Our target is tubulin polymerization promoting protein, a member of a family known for associating with microtubules.

Here is its sequence: MRPHNEQSRDRTSKRLSTESNGTSDGGMGSSTPVELTALEESFRRFAIHGDTRATGKDMHGKNWSKLCKDCGVIDGKNITLTDVDIVFSKVKKKSCRTITYDEFKVALGELARKKYKEKSGEDAEAEVFKLIEGKGPSSQELRGLLPLRPSAV

The site is largely helical. It includes a lysine-rich stretch from G61 to K69, a second stretch carrying L81, T82 and D85, and loops that contribute D51, R53, H60 and R97.

We start from this 66-residue minibinder, which meets the site with two helices: DEEDDEDEYYKFLKIYRKIDKIIKKIYKKLVKKAGGKDKKLVKILKEIYEKLNKILEELFYNIMFN

A model of the two together, with the target as the first chain:
Amino acid sequence: MRPHNEQSRDRTSKRLSTESNGTSDGGMGSSTPVELTALEESFRRFAIHGDTRATGKDMHGKNWSKLCKDCGVIDGKNITLTDVDIVFSKVKKKSCRTITYDEFKVALGELARKKYKEKSGEDAEAEVFKLIEGKGPSSQELRGLLPLRPSAV
Amino acid sequence: DEEDDEDEYYKFLKIYRKIDKIIKKIYKKLVKKAGGKDKKLVKILKEIYEKLNKILEELFYNIMFN
């Protein structure tokens, strides 16, 4: 038996050009926009799921419920499908069938306080955001990535 | 197309919510009738209620997302 060598892949790296504006010198801590970006990325991934016209700016109730189920916000104990639907209806505008990212965060805050009653509102919210960050319906998109028919169109 | 999918989702969600509401009402009435005096019965009722909720959620999920 001979193990193969590890292959390494280049990953796309985000390169931000630094404006050399003078004496800026180390100390540029990585701001942590990652949590805001990761949560919004997850929101957008679910918002466009199965919807060819979606822009990712707003999320329909169907995908909201899928997000809550897939990410474990719905746990069959403290938070049910009914709970997430009620909150969705509460935070959306009456004339709309969708929620914005800001409304999505408000909805999660309400669910978080119900899910984690023993925590502060801020701690509960952080726990729910952690459930969602880095998640998406990506397991269903596996077919789009498989080279079964490499039609490179 | 996307609106038709959303409409169908809400049709089934309304059915789900009606059933869930009925189950919850029955559960609450049975627990109230049992009172705090029959702790074993109340525990059994809670277990049945939680199992029914799980079954309904899984059925709805499978219908709507599979």

Every structure and outcome you will meet is a computed prediction, plausible but never measured. We compare each design with the reference, meaning the best design so far, and the swaps are always in the binder.

## Design 1: Y9F and F60S

Against the starting reference, Y9F with F60S likely loses heavily on binding. In the reference, binder Y9 lies against target G61, K62 and S65 and hydrogen-bonds to S65, while binder F60 rests on target L81. The variant cannot be placed reliably. Losing the hydroxyl, the hydrophobic cover or both could be responsible.

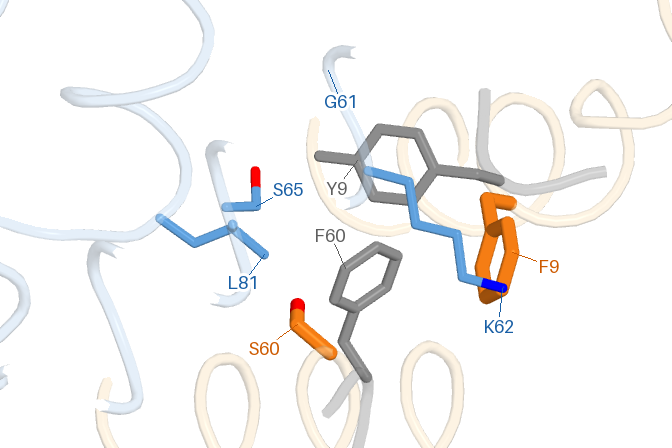
Y9F and F60S overlaid on the reference pose near target G61, K62, S65 and L81, with old side chains gray, new ones orange and target residues blue. The close-ups each come from a single predicted structure, whose polar contacts are dashed; a bond that most other predictions lack is treated as absent in the text.

## Design 2: E2D and D7E

Against the target, E2D with D7E makes for an essentially unchanged binder in the prediction. The shorter binder D2 stays beside target D51 but loses T52 and R53, and binder E7 gives up the salt bridge to target R97. Binder E6 also sheds contacts. These losses don't explain a tie, and we keep the starting reference.

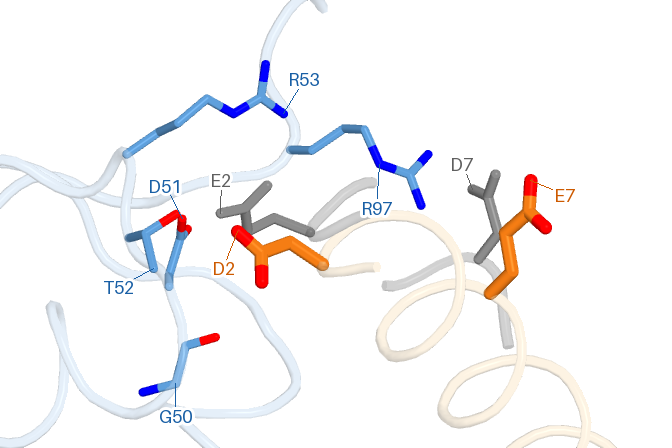
E2D and D7E beside target D51, T52, R53 and R97.

## Design 3: E50Y and K54M

Adding E50Y and K54M to the binder should make binding tighter. Neither of these second-helix positions had a lasting contact before. Now Y50 leans on target K77, and M54 grazes target G76. An aromatic ring suits lysine's long side chain, so the gain may come from extending the interface, though we can't separate the swaps. Both enter the reference.

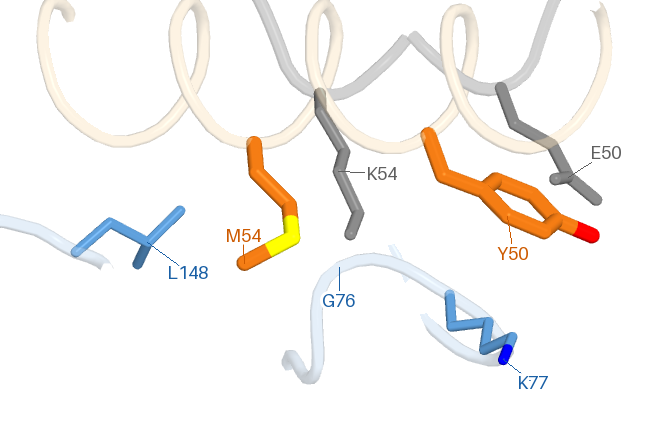
E50Y and K54M with target G76, K77 and L148.

## Design 4: E6T and Y16L

Against the reference, the variant with E6T and Y16L loses badly on predicted affinity. Binder E6 had nestled against target H60 and R97, hydrogen-bonding to the backbone of G61 and K62, and binder Y16 had covered target L81. No dependable pose remains. Threonine is probably too short to reach that backbone, and leucine offers less surface than tyrosine.

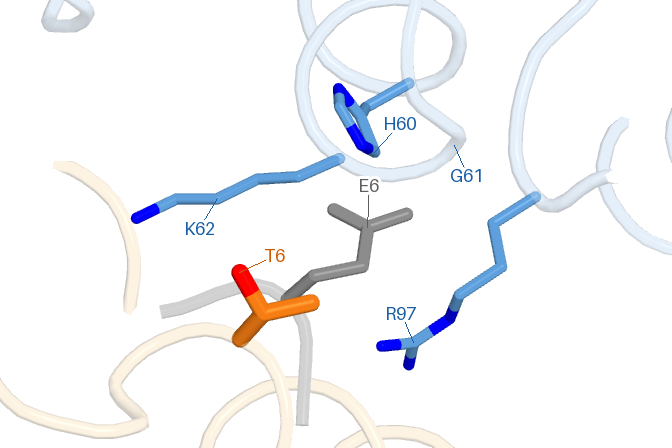
E6T overlaid on the reference pose near target H60, G61, K62 and R97.

## Design 5: Y9F and F60N

The variant with Y9F and F60N is modelled as a severely compromised binder, with no trustworthy placement. Again we remove the hydroxyl that bonds to target S65 and replace a ring on target L81 with something polar. Asparagine, like serine, is presumably a poor partner for leucine, but both came with Y9F, so the cause stays open.

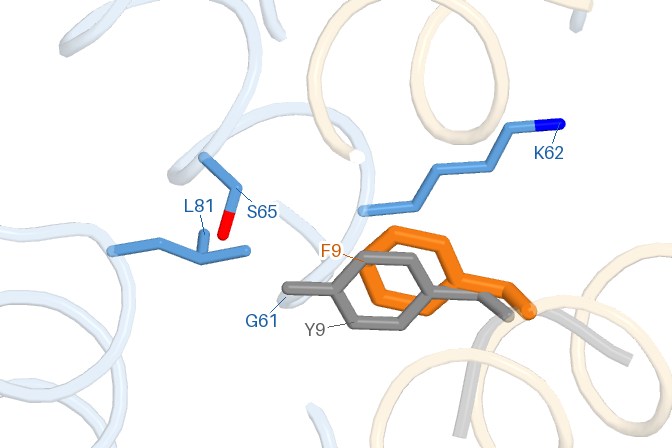
Y9F overlaid on the reference pose near target G61, K62, S65 and L81.

## Design 6: D5I and D20G

In simulations of the complex, the variant with D5I and D20G is predicted to bind far less favorably than the reference. Binder D5 only brushed target K62, and binder D20 only brushed target T82, so contacts hardly explain why no clear pose emerges. Perhaps glycine destabilizes the first helix, or removing negative charge weakens attraction to the target's lysines.

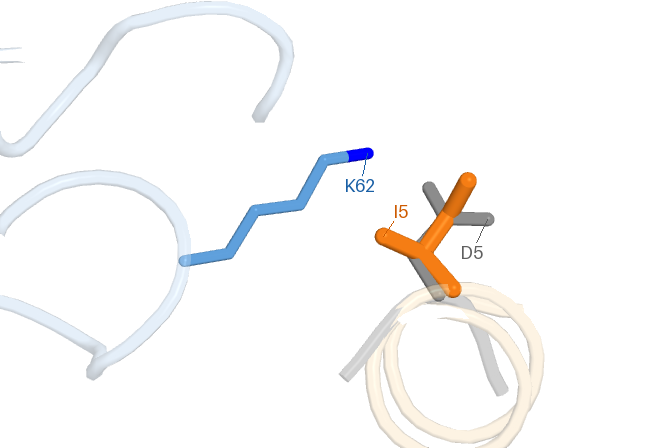
D5I overlaid on the reference pose beside target K62.

## Design 7: E2P and D20E

Against the reference, E2P with D20E likely wins on binding. Binder E2 had a salt bridge to target R53 but sat near the like charge of target D51. Proline touches both without that repulsion, and is generally tolerated at the start of a helix. Meanwhile, the longer binder E20 turns a glancing contact with target T82 into a hydrogen bond. Either could help, and we carry both forward.

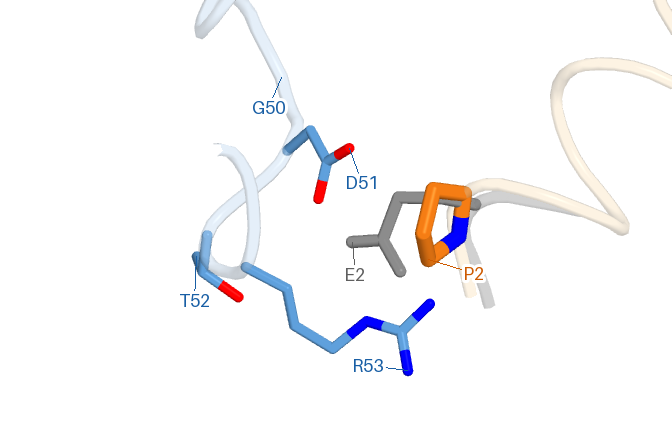
E2P beside target G50, D51, T52 and R53.

## Design 8: E3K and R17E

Against the target, E3K with R17E is expected to make for a worse binder. Binder E3 had a hydrogen bond to target H60 and a salt bridge to target R97, which lysine merely skims. Binder R17 had paired with target D85, where glutamate now sets acid against acid. Both reversals plausibly cost something, and neither is kept.

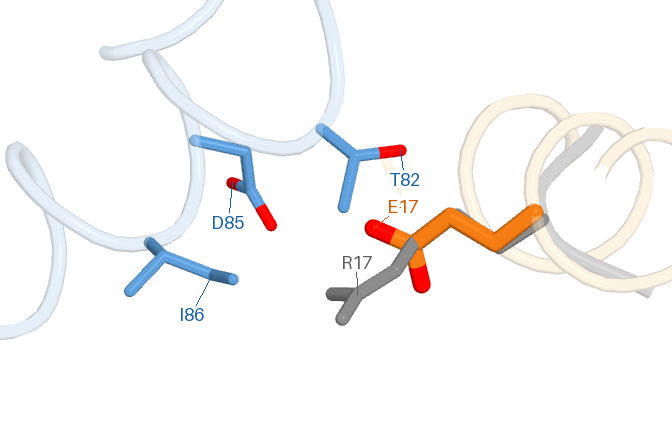
R17E with target T82, D85 and I86.

## Design 9: Y9W and Y16M

Adding Y9W and Y16M should make binding much weaker. Tryptophan still lies along target G61, K62 and S65, but without the hydrogen bond to S65, and methionine still meets target L81. Nearby, binder E6 trades its backbone hydrogen bonds for one to target H60, and binder E3 loses its salt bridge to target R97. The larger ring may be nudging the helix out of place.

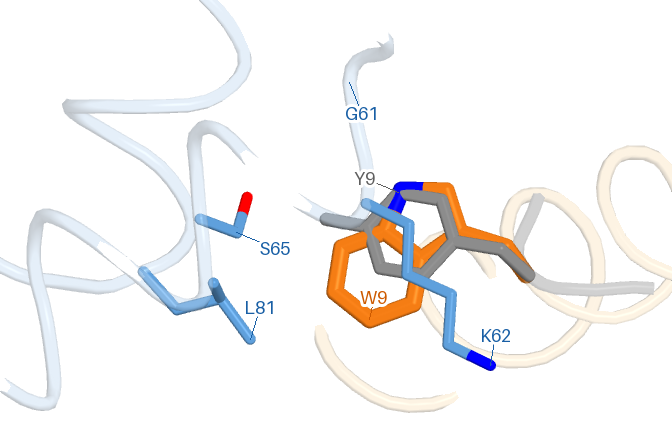
Y9W with target G61, K62, S65 and L81.

## Design 10: E6D and F60V

Against the reference, the variant with E6D and F60V loses by a wide margin on computed affinity. Binder D6 gains a hydrogen bond to target H60 and a salt bridge to R97, but no longer bonds to the backbone of target G61 and K62. Binder V60 scarcely reaches target L81, where phenylalanine sat snugly. The new polar contacts apparently cannot make up for what the shorter side chains lose.

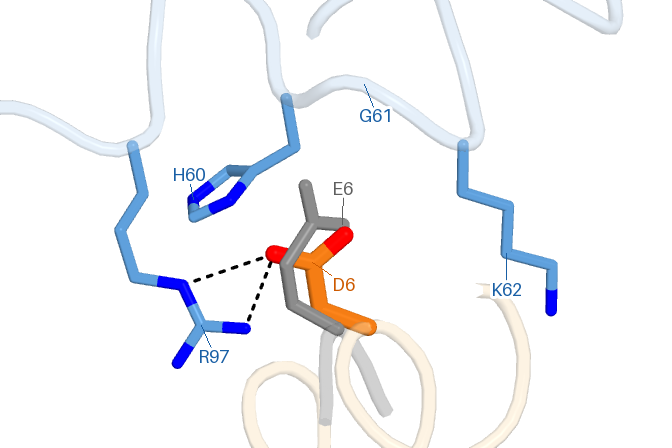
E6D among target H60, G61, K62 and R97.

## Design 11: Y9F and L13T

The variant with Y9F and L13T behaves in the model as a badly compromised binder. Phenylalanine keeps tyrosine's packing but cannot hydrogen-bond to target S65. Binder L13 had touched both target L81 and D85, and threonine keeps only D85. Either loss could matter, and a new hydrogen bond from binder E20 to target T80 doesn't rescue the design.

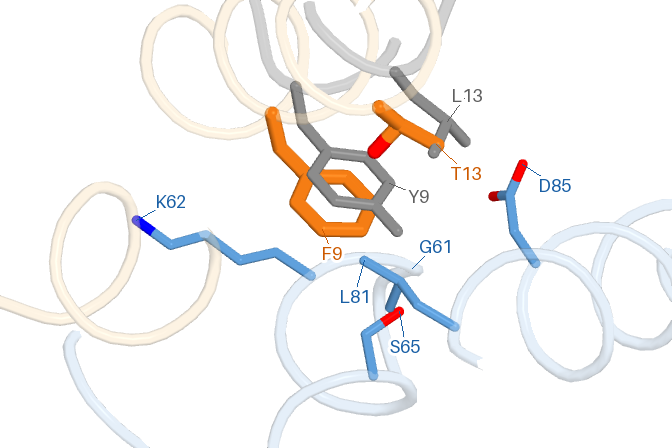
Y9F and L13T with target G61, K62, S65, L81 and D85.

## Design 12: D7E and K18R

In simulations, the variant with D7E and K18R is computed to bind far less favorably than the reference, and its position is uncertain. Binder D7 had a salt bridge to target R97, while binder K18 had no regular partner on the target. Since D7E was part of a tie in design 2, the contacts don't explain a drop this large.

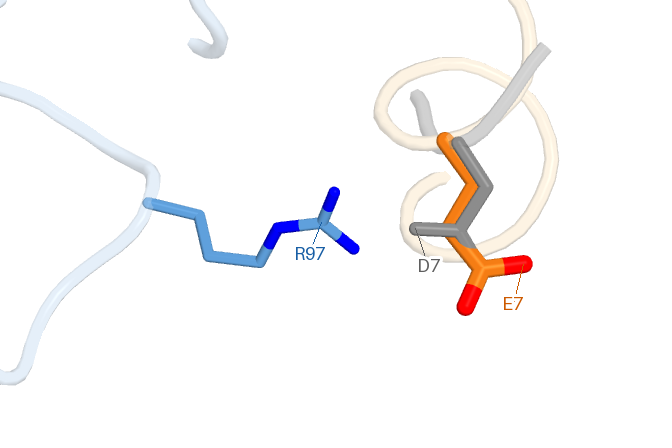
D7E overlaid on the reference pose beside target R97.

## Design 13: Y61V and M64Y

Against the reference, Y61V with M64Y likely loses on binding. Binder Y61 had spanned target S65, K69 and L81, with a hydrogen bond to the S65 backbone, and valine reaches only K69. Binder position 64 exchanges its backbone hydrogen bond to target K62 for faint contacts with K62 and S151. Binder F65 picks up contacts, but seemingly too little to compensate.

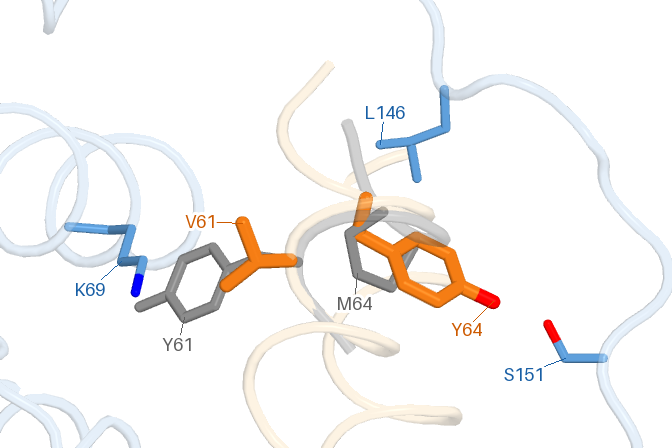
Y61V and M64Y near target K69, L146 and S151, with the old binder overlaid on the new pose.

## Design 14: D1L and Y16L

Against the target, D1L with Y16L makes for a far worse predicted binder, with no settled pose. We remove the acid at the binder's tip that paired with target R53, and the ring that lay on target L81. Every replacement of binder Y16 so far accompanies a large loss, which suggests the ring matters, though it has never changed alone.

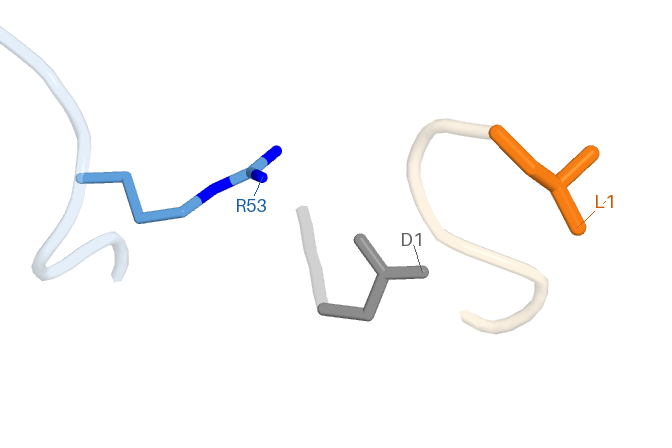
D1L overlaid on the reference pose beside target R53.

## Design 15: Y9N and F65D

Adding Y9N and F65D should make binding far weaker. Both rings had bordered target K62, with binder Y9 also meeting target G61 and S65, and binder F65 meeting target K66. The variant finds no convincing fit. You might expect aspartate to suit those lysines, but their long carbon chains may be better served by a broad ring.

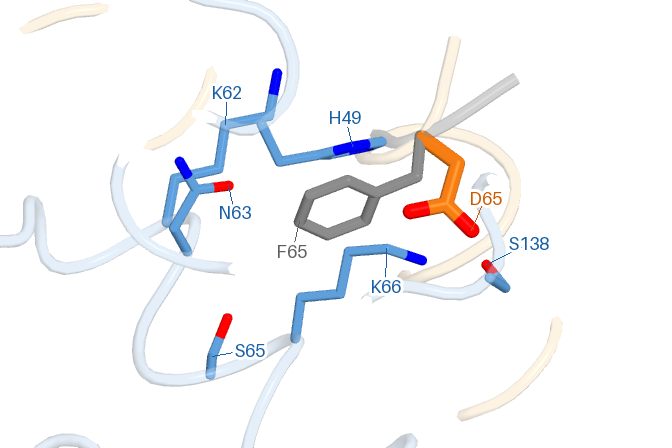
F65D overlaid on the reference pose near target K62, N63, S65 and K66.

## Design 16: Y9D and L13Y

Against the reference, the variant with Y9D and L13Y loses heavily on predicted affinity and cannot be positioned with confidence. Aspartate removes the ring that lay along target G61, K62 and S65. Tyrosine may be too bulky for the place leucine filled against target L81 and D85, though we have no new contacts to confirm that.

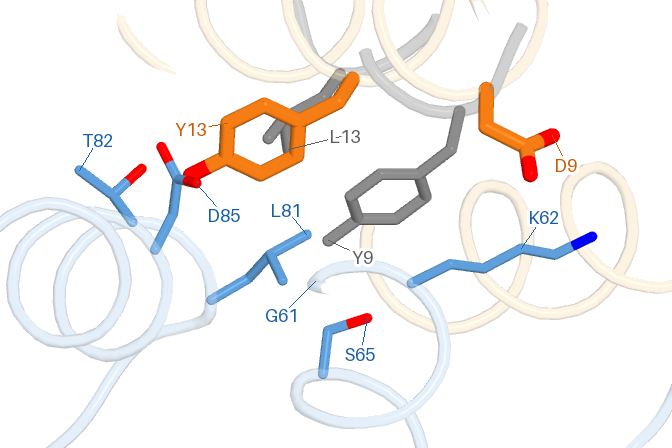
Y9D and L13Y overlaid on the reference pose near target G61, K62, S65, L81 and D85.

## Design 17: E3K and R17D

The variant with E3K and R17D is modelled as a compromised binder. Binder K3 loses hold of target H60 and R97, and binder D17 just skims target T82, where arginine had bridged to target D85. As in design 8, the original charges seem the better match.

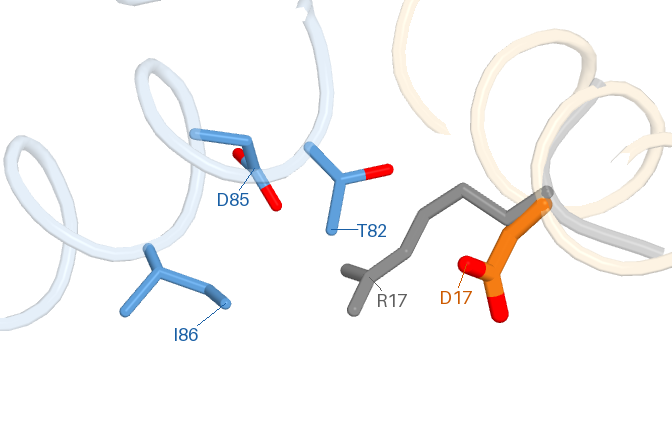
R17D with target T82, D85 and I86.

## Design 18: N53L and Y61F

In simulations, the variant with N53L and Y61F is predicted to bind more favorably than the reference. Binder F61 gives up the hydrogen bond to the target S65 backbone, keeps contact with S65, K69 and L81, and adds target I74. Without the hydroxyl, the ring may settle better into this hydrophobic spot. Binder position 53 has no lasting target contact before or after, though leucine could steady the helix. Both swaps join the reference.

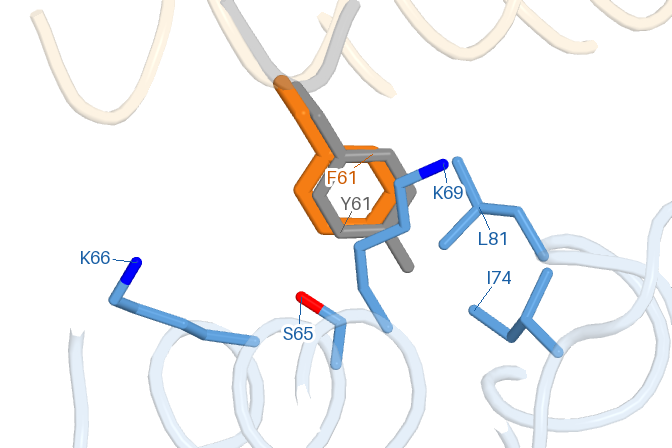
Y61F among target S65, K66, K69, I74 and L81.

## Design 19: P2D and F65Y

Against the reference, P2D with F65Y likely loses on binding. Binder Y65 keeps the ring against target K62 and K66 and adds a hydrogen bond to the K62 backbone. However, binder D2 returns a negative charge beside target D51, and binder E3 loses its hydrogen bond to target H60. Repulsion is a plausible cause, though the added hydroxyl may also cost something. We keep neither swap.

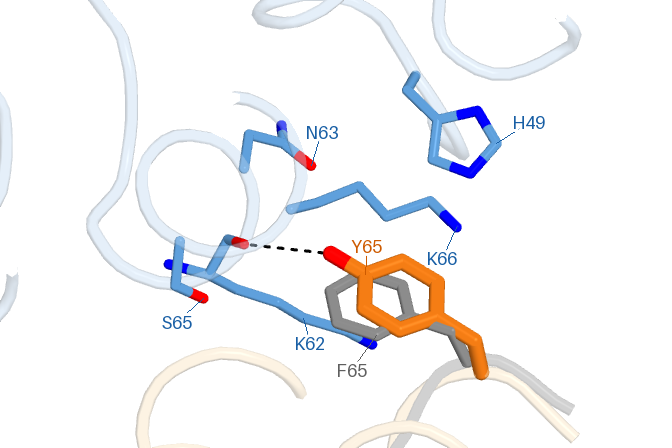
F65Y with target H49, K62, N63, S65 and K66.

## What this target wants

The best design overall is design 18, which carries E2P, D20E, E50Y, N53L, K54M and Y61F. It is predicted to bind far better than the start, with a confidently modelled interface.

Here is its sequence: DPEDDEDEYYKFLKIYRKIEKIIKKIYKKLVKKAGGKDKKLVKILKEIYYKLLMILEELFFNIMFN

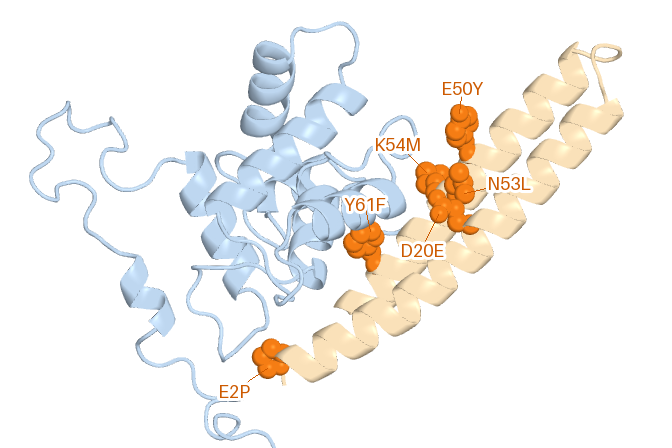
The final complex, with the target pale blue, the binder pale orange and side chains that differ from the start as orange spheres.

Because the swaps always came in pairs, our lessons about single positions are inferences. The predictions favor a hydrophobic cluster around target L81, built from binder L13, Y16, F60 and F61, with F61 also reaching target I74. They favor tyrosine at binder position 9, combining a flat ring with a hydrogen bond to target S65, and phenylalanine at binder position 65, against target K62 and K66.

Around that core, they favor polar side chains of matching length and charge. Binder E6 reaches the backbone of target G61 and K62, and binder E20 reaches target T82. Binder E3 and D7 pair with target R97, binder R17 with target D85, and binder E57 and E58 with target K69. At the edges, an uncharged proline beside target D51 and the binder's Y50 and M54 near target K77 and G76 accompany gains.

What the predictions disfavor is shrinking the hydrophobic cluster or making it polar, replacing binder Y9, shortening binder E6, and reversing the paired charges. And an extra hydrogen bond is no guarantee of tighter predicted binding, so always ask what a design gives up to gain one.